Scientist: How does a small helical protein grip a surface where greasy side chains lie between acidic ones? The site is on sulfurtransferase complex subunit TusC from Pseudoalteromonas, and the binder has 65 residues.

Target: MTKVLVITEHAPYHLSSLKDALDMALIFAAVDAEVAWLFVGQSIHSLRKNQNPRILGMKDVFKSMKTLDIYDVDQLYVSQQCLEASGLTADCLVLEVKVLSSDEQSTLINSFEKVVTL

Starting binder: GIKLYKKAKKNLSPEQQEELDKMLVIVKKEVEYILNNNSPDEIFEGMKEFLQTDEAKEFMKLPFN

This is the structural model for those sequences.
Amino acid sequence: MTKVLVITEHAPYHLSSLKDALDMALIFAAVDAEVAWLFVGQSIHSLRKNQNPRILGMKDVFKSMKTLDIYDVDQLYVSQQCLEASGLTADCLVLEVKVLSSDEQSTLINSFEKVVTL
Amino acid sequence: GIKLYKKAKKNLSPEQQEELDKMLVIVKKEVEYILNNNSPDEIFEGMKEFLQTDEAKEFMKLPFN
Repeated sequence: MTKVLVITEHAPYHLSSLKDALDMALIFAAVDAEVAWLFVGQSIHSLRKNQNPRILGMKDVFKSMKTLDIYDVDQLYVSQQCLEASGLTADCLVLEVKVLSSDEQSTLINSFEKVVTL
Repeated sequence: GIKLYKKAKKNLSPEQQEELDKMLVIVKKEVEYILNNNSPDEIFEGMKEFLQTDEAKEFMKLPFN
């Protein structure tokens, strides 16, 4: 069983990079790969809870991210350092994710055979 | 993977099950090719290109209940 880590690090300008990452994670899972998804850098802002109702495109992406559960993709991680640098905590995010320290991120990355970064 | 595939098949007609089987063979072959012998950048570009194909688009349209 191939192990594939999806890493997102760039802010989504038009949500397209988040959708691409979602589609890749789902297809890898569908072909029986072990999939994990690590959010670092500016990509963590894609997961922020909406404090104002102007984010209609995020509602569509959020509905699509519910399909992660259907595909049994439950290894979702965020960088502790990136959360702290942005003044965020895990409860600020719309997804249930595990917060990883720098050392835990290194261990995660080294445990995966294939990595794709978006 | 196989678990999701088995769950999806339970709600499909025999013709739909056969079509799903054919799509999965094609999708798995292409994804395994992209994952093998490629750098992270090559995997990204290959998957982005593959997601634009009719095979990937049709596979992603399958209903899962």

Colleague: It has to cover the nonpolar patch while accommodating the charges. The target presents M24, I27, F28 and V31 on a helix beside strand residues V116 and L118, with D20, D23, D32 and D72 around them. All structures here are computed, as is every judgment that binding rises, falls or holds; nothing is measured.

Scientist: The first step is M47H+L51K. Is that variant worth pursuing for binding?

Colleague: No, it is predicted to bind far worse. Both sit in binder helix 3, where M47 covers target M24 and F28, and L51 meets D23 and M24. The histidine adds a hydrogen bond to the target's M24 backbone, and the lysine pairs with target D20 and D23. Those gains probably cannot repay putting polar groups against a greasy patch.

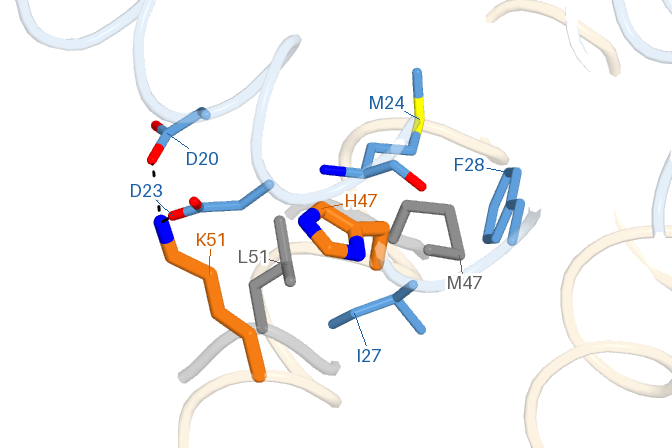
M47H+L51K near target D20, D23, M24, I27 and F28, with old side chains gray, new ones orange and target residues blue. Here and below, any dashes link polar atoms that lie close in one sampled model; the description keeps to bonds found in a majority of the models.

Scientist: Up, down or flat for L35A+F59P?

Colleague: Far down in the prediction, with no reliable placement of the binder. L35 in helix 2 had nestled against target V4, F28 and K114, and F59 in helix 4 against I27 and A30. Alanine shortens one anchor, while proline removes a ring and may disrupt its helix. Either could be responsible.

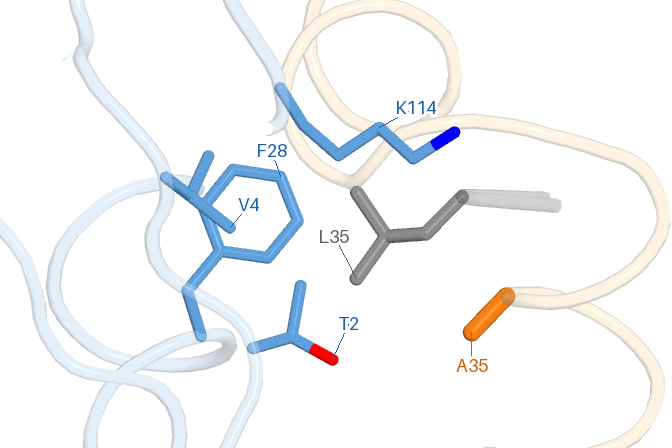
L35A laid onto the earlier pose, beside target T2, V4, F28 and K114.

Scientist: Might K28E+K48H make this a weaker binder?

Colleague: Yes, a far weaker one is expected. Binder position 28 still touches target V31, and H48 hydrogen-bonds to target D20, which the lysine only grazed. But the binder's K3 loses its salt bridge to target D72. Shedding positive charge near an acidic surface may be the cost.

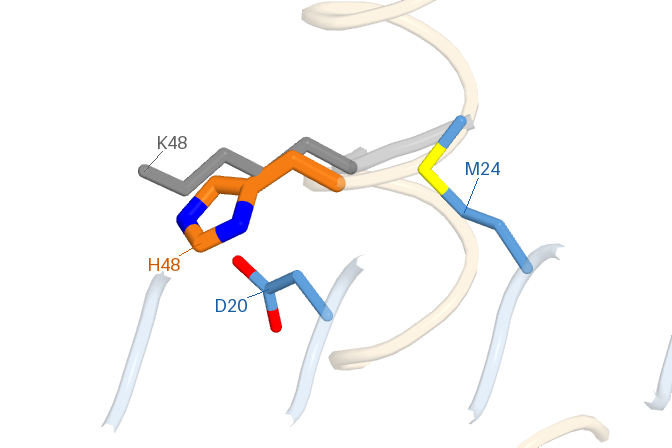
K48H beside target D20 and M24.

Scientist: Verdict on P40L?

Colleague: Detrimental, as modelled. Proline at the start of binder helix 3 rests on target V115, which leucine hardly reaches, and the K3 bridge to target D72 also goes. Proline often suits a helix's first turn, and leucine may simply fit less well.

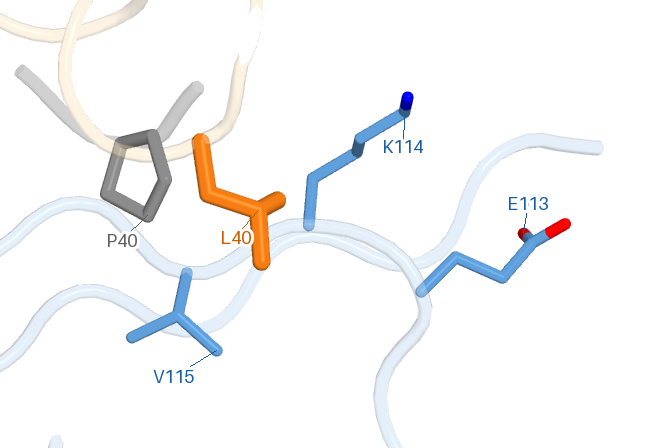
P40L beside target E113, K114 and V115.

Scientist: Would K3R likely compromise the hold on the target?

Colleague: Unlikely; the predicted hold stays about the same. Either side chain reaches from binder helix 1 to make a salt bridge with target D72. The starting design remains the incumbent.

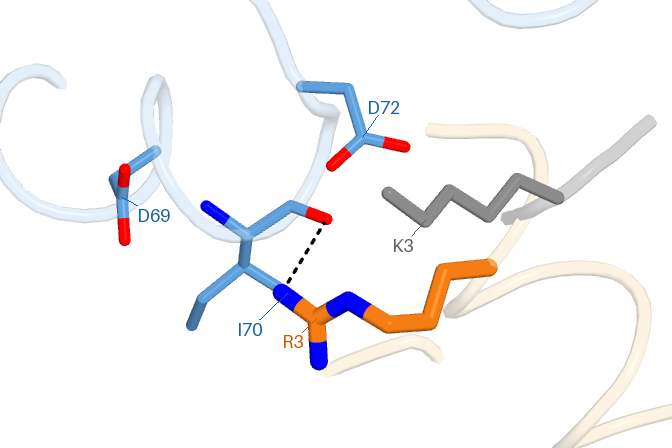
K3R near target D69, I70 and D72.

Scientist: What verdict would you give K48R?

Colleague: Neutral; computed binding is flat, so it is not kept. Arginine turns a glancing approach to target D20 and M24 into a salt bridge with D20. An exposed ion pair competes with water, which may explain the lack of benefit.

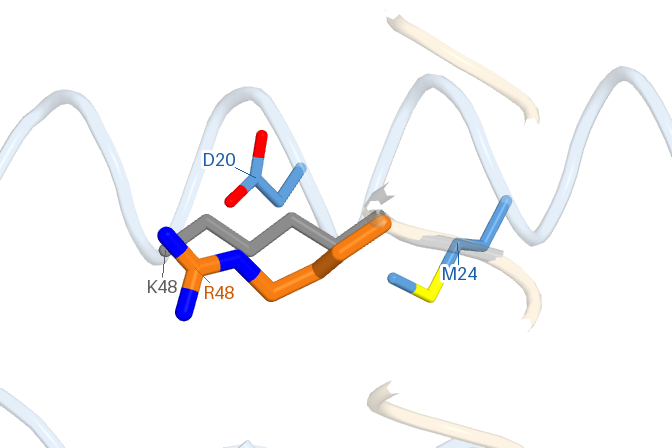
K48R beside target D20 and M24.

Scientist: Is D21E worth pursuing?

Colleague: Yes, it is predicted to bind better, and it becomes the incumbent. Neither acid at this helix 2 position has a lasting target contact. Elsewhere, binder I2 gains a backbone hydrogen bond to target D32, K3 settles against D72 and K48 against M24, while L4 leaves I70. Glutamate favors helices more than aspartate does, so the effect may be indirect.

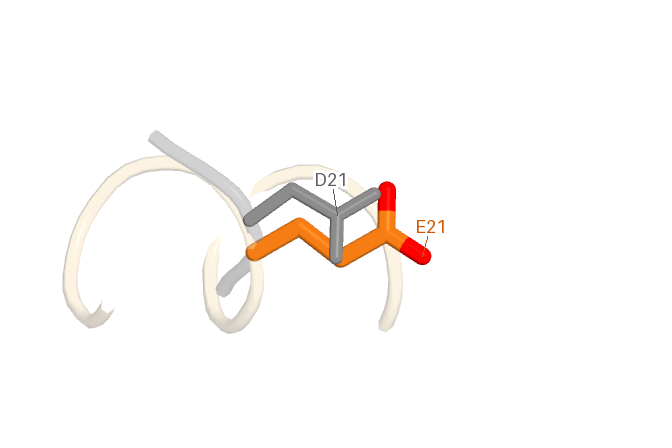
D21E, with no target residue close enough to draw.

Scientist: Which way does K7R move binding?

Colleague: Down, by prediction. In the incumbent, K7 in helix 1 forms a salt bridge with target D72. Arginine holds no contact there, and binder K3 loses its bridge to D72 too. The charge is unchanged, so side-chain shape probably matters.

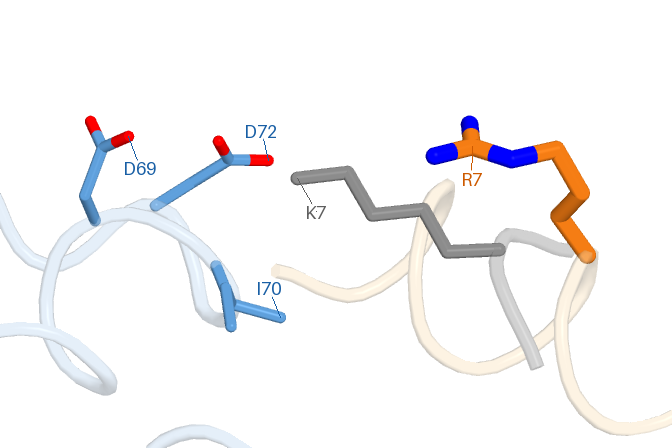
K7R near target D69, I70 and D72.

Scientist: Could you tell me whether I2T+L24A weakens the binder?

Colleague: Yes, it is modelled as weaker. Binder position 2 gives up its backbone hydrogen bond to target D32 and just skims D72, while position 24 loses its light touch on target A30. The backbone bond from binder G1 to A30 also disappears, suggesting a shifted N-terminus, though neither mutation can be singled out.

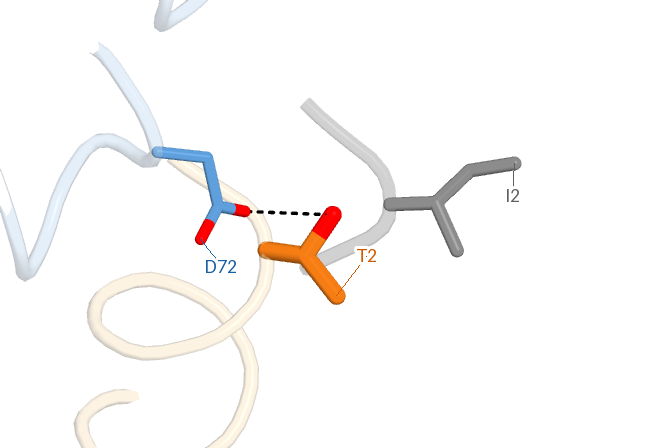
I2T near target D72, with the old binder laid onto the new pose.

Scientist: And the verdict on L24M?

Colleague: Predicted to be detrimental. Methionine, like leucine, only brushes target A30 from helix 2. Some contacts appear elsewhere, but binder K7 loses its bridge to target D72, K48 leaves M24 and L51 leaves D20. The local contact does not explain the decline.

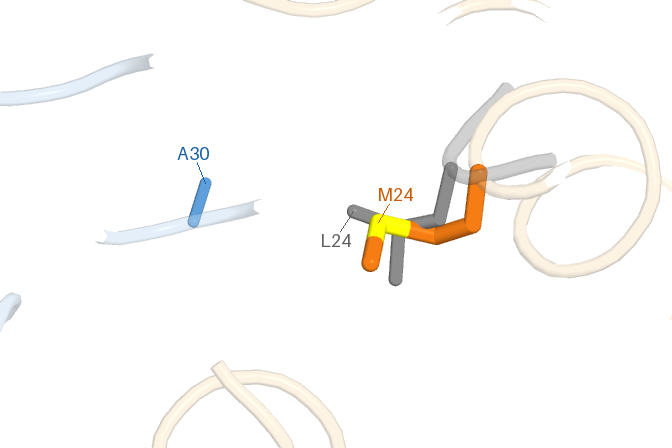
L24M beside target A30.

Scientist: Would I43F loosen the hold?

Colleague: Yes, the prediction is a far looser hold. I43 in helix 3 lies against target K114 and V116, and phenylalanine also reaches F28. However, binder L35 loses its side-chain fit against target V4 and K114, and N38 loses its hydrogen bond to K114. The ring seems to crowd its neighbors.

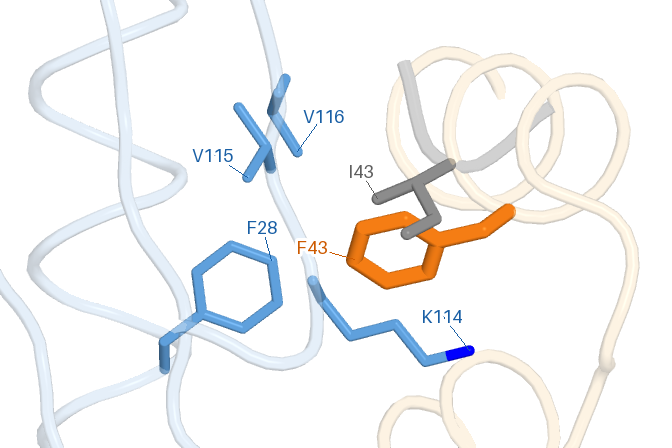
I43F among target F28, K114, V115 and V116.

Scientist: How would you judge K3R+Y5V?

Colleague: Favorable; predicted binding goes up, and both join D21E in the incumbent. Binder position 3 switches from target D72 to a salt bridge with D32 and a hydrogen bond to the A33 backbone, while K7 draws against D72. Position 5 stays clear of the target either way. Giving each basic residue its own acid may help, but K3R alone was neutral on the starting design, so neither mutation gets sole credit.

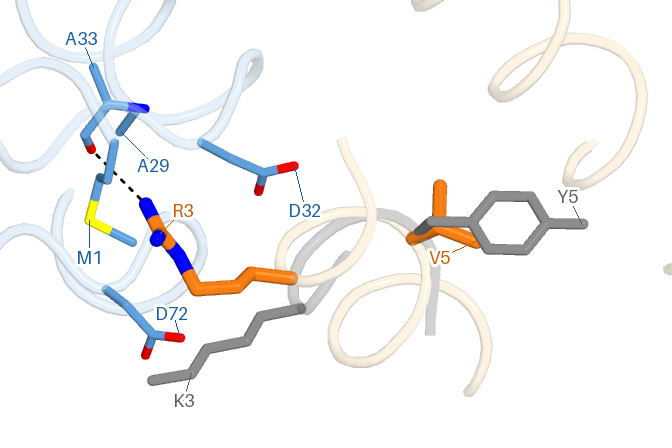
K3R+Y5V near target M1, A29, D32, A33 and D72.

Scientist: Is L24Y+F44Y worth taking further?

Colleague: No, its computed binding is worse. Binder Y24 trades target A30 for V31 and a hydrogen bond to D32. Y44 keeps the phenylalanine's contacts with target M24, V116 and L118 and bonds to D20. Meanwhile binder G1 loses its bond to target A30, and K7 lets go of D69 and I70, so the new bonds may come at the N-terminal region's expense.

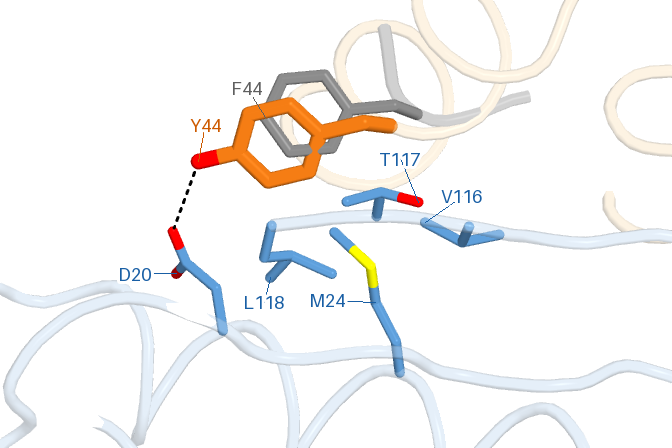
F44Y among target D20, M24, V116, T117 and L118.

Scientist: Up, down or flat with P40D?

Colleague: Flat in the model, so proline stays. Aspartate meets target K114 and hydrogen-bonds to the V115 backbone, where the incumbent's proline makes only slight contact. Losses elsewhere, including binder K48's bridge to target D20, may offset that. Aspartate, like proline, suits the start of a helix, which could be why it fares better than leucine.

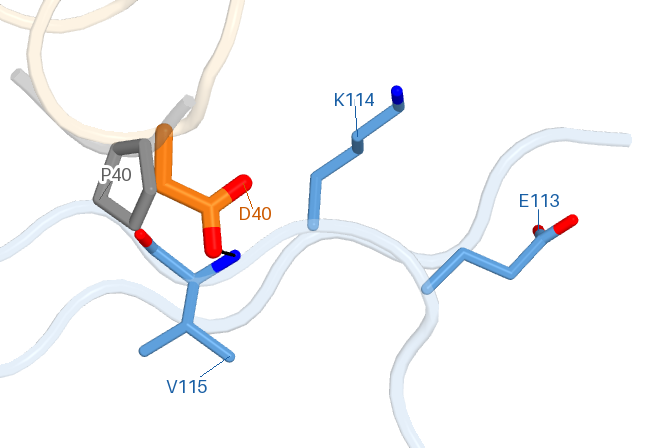
P40D beside target E113, K114 and V115.

Scientist: I wonder whether L35V+N38E gives a weaker binder.

Colleague: Far weaker, the prediction says. Valine keeps target F28 and the backbone bond to K114, but no longer lies against V4 or K114. In the following binder loop, E38 loses asparagine's hydrogen bond to target K114 and forms no salt bridge instead. Both probably loosen the same corner.

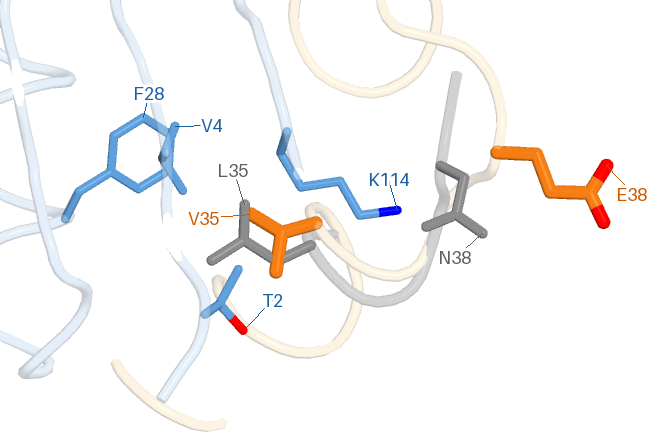
L35V+N38E near target T2, V4, F28 and K114.

Scientist: Verdict on D41G?

Colleague: Detrimental, computationally. Neither residue contacts the target steadily, and binder K7 merely eases away from target D72. That explains little; glycine may destabilize helix 3, which carries much of the interface.

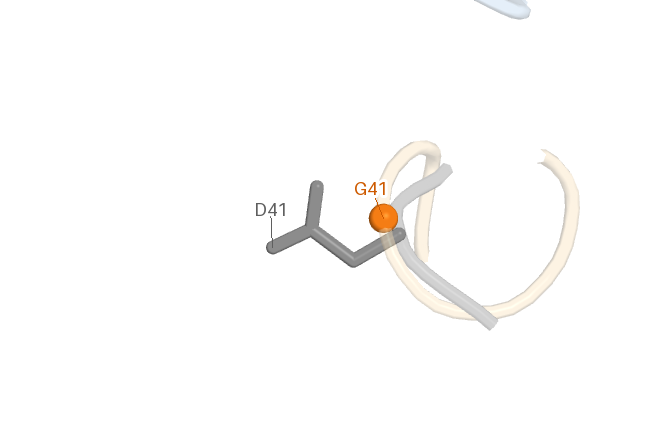
D41G, with no target residue near enough to show.

Scientist: Is F44Y+F50H likely to compromise the hold?

Colleague: Yes, the expected loss is large. Y44 still covers target M24, V116 and L118, but H50 scarcely meets target I27, which F50 lay against. Binder I2 also loses its bond to target D32. Both mutations add polarity to the greasy face of helix 3, a plausible shared cost.

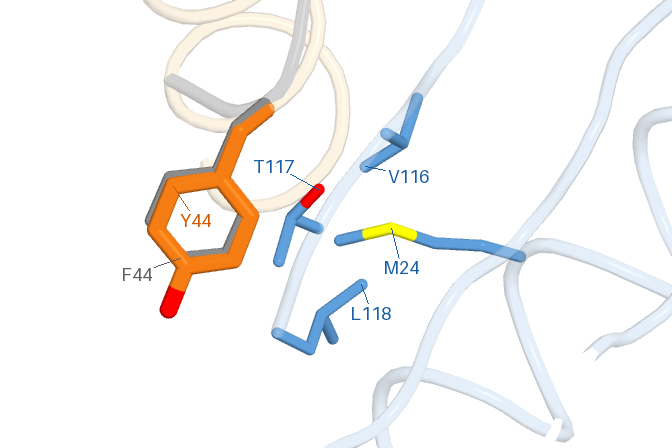
F44Y against target M24, V116, T117 and L118.

Scientist: What is your verdict on K22E+L24Y?

Colleague: Unfavorable; predicted binding goes down. Binder position 22 remains out of contact. Y24 again moves from target A30 to V31 and D32, and binder K7 again loses contacts, with target D69, I70 and D72. That repetition points toward the tyrosine, though it never appears alone.

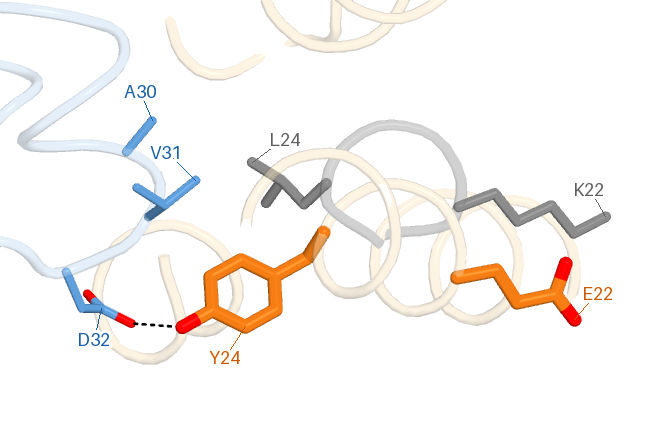
K22E+L24Y near target A30, V31 and D32.

Scientist: Which design comes out best overall?

Colleague: The one carrying K3R+Y5V+D21E. It is predicted to bind far better than the start, with a confidently modelled interface.

Final binder: GIRLVKKAKKNLSPEQQEELEKMLVIVKKEVEYILNNNSPDEIFEGMKEFLQTDEAKEFMKLPFN

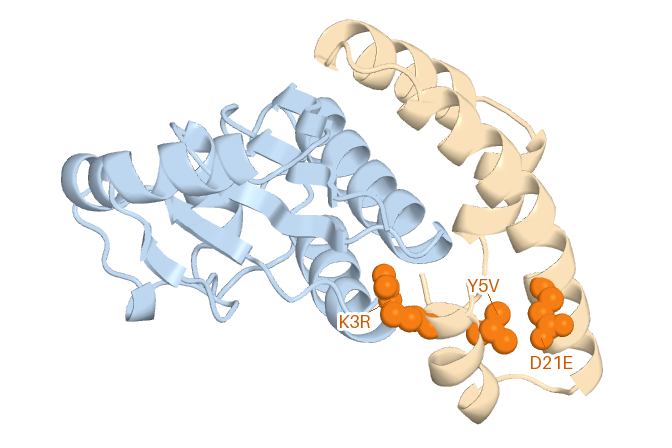
The final complex, with the target pale blue, the binder pale orange and side chains that differ from the start as orange spheres.

Scientist: So what does this target want from a binder?

Colleague: The predictions favor a closely fitted nonpolar core. Binder F44, M47, F50, L51 and F59 cover the region around target M24, I27 and F28, while L35 and I43 fit against the strands, with N38 bonding to target K114. Most of these were changed only in pairs, so their individual shares are uncertain.

At the acidic rim, the models favor binder R3 toward target D32 and lysine at position 7 toward D72. They also favor leucine at 24, glutamate at 21, valine at 5 alongside R3, and proline or aspartate at 40. They disfavor polar replacements in the core, shrinking L35, a ring at 43 and glycine at 41. An extra hydrogen bond or salt bridge is no assurance of better predicted binding, especially when existing contacts give way.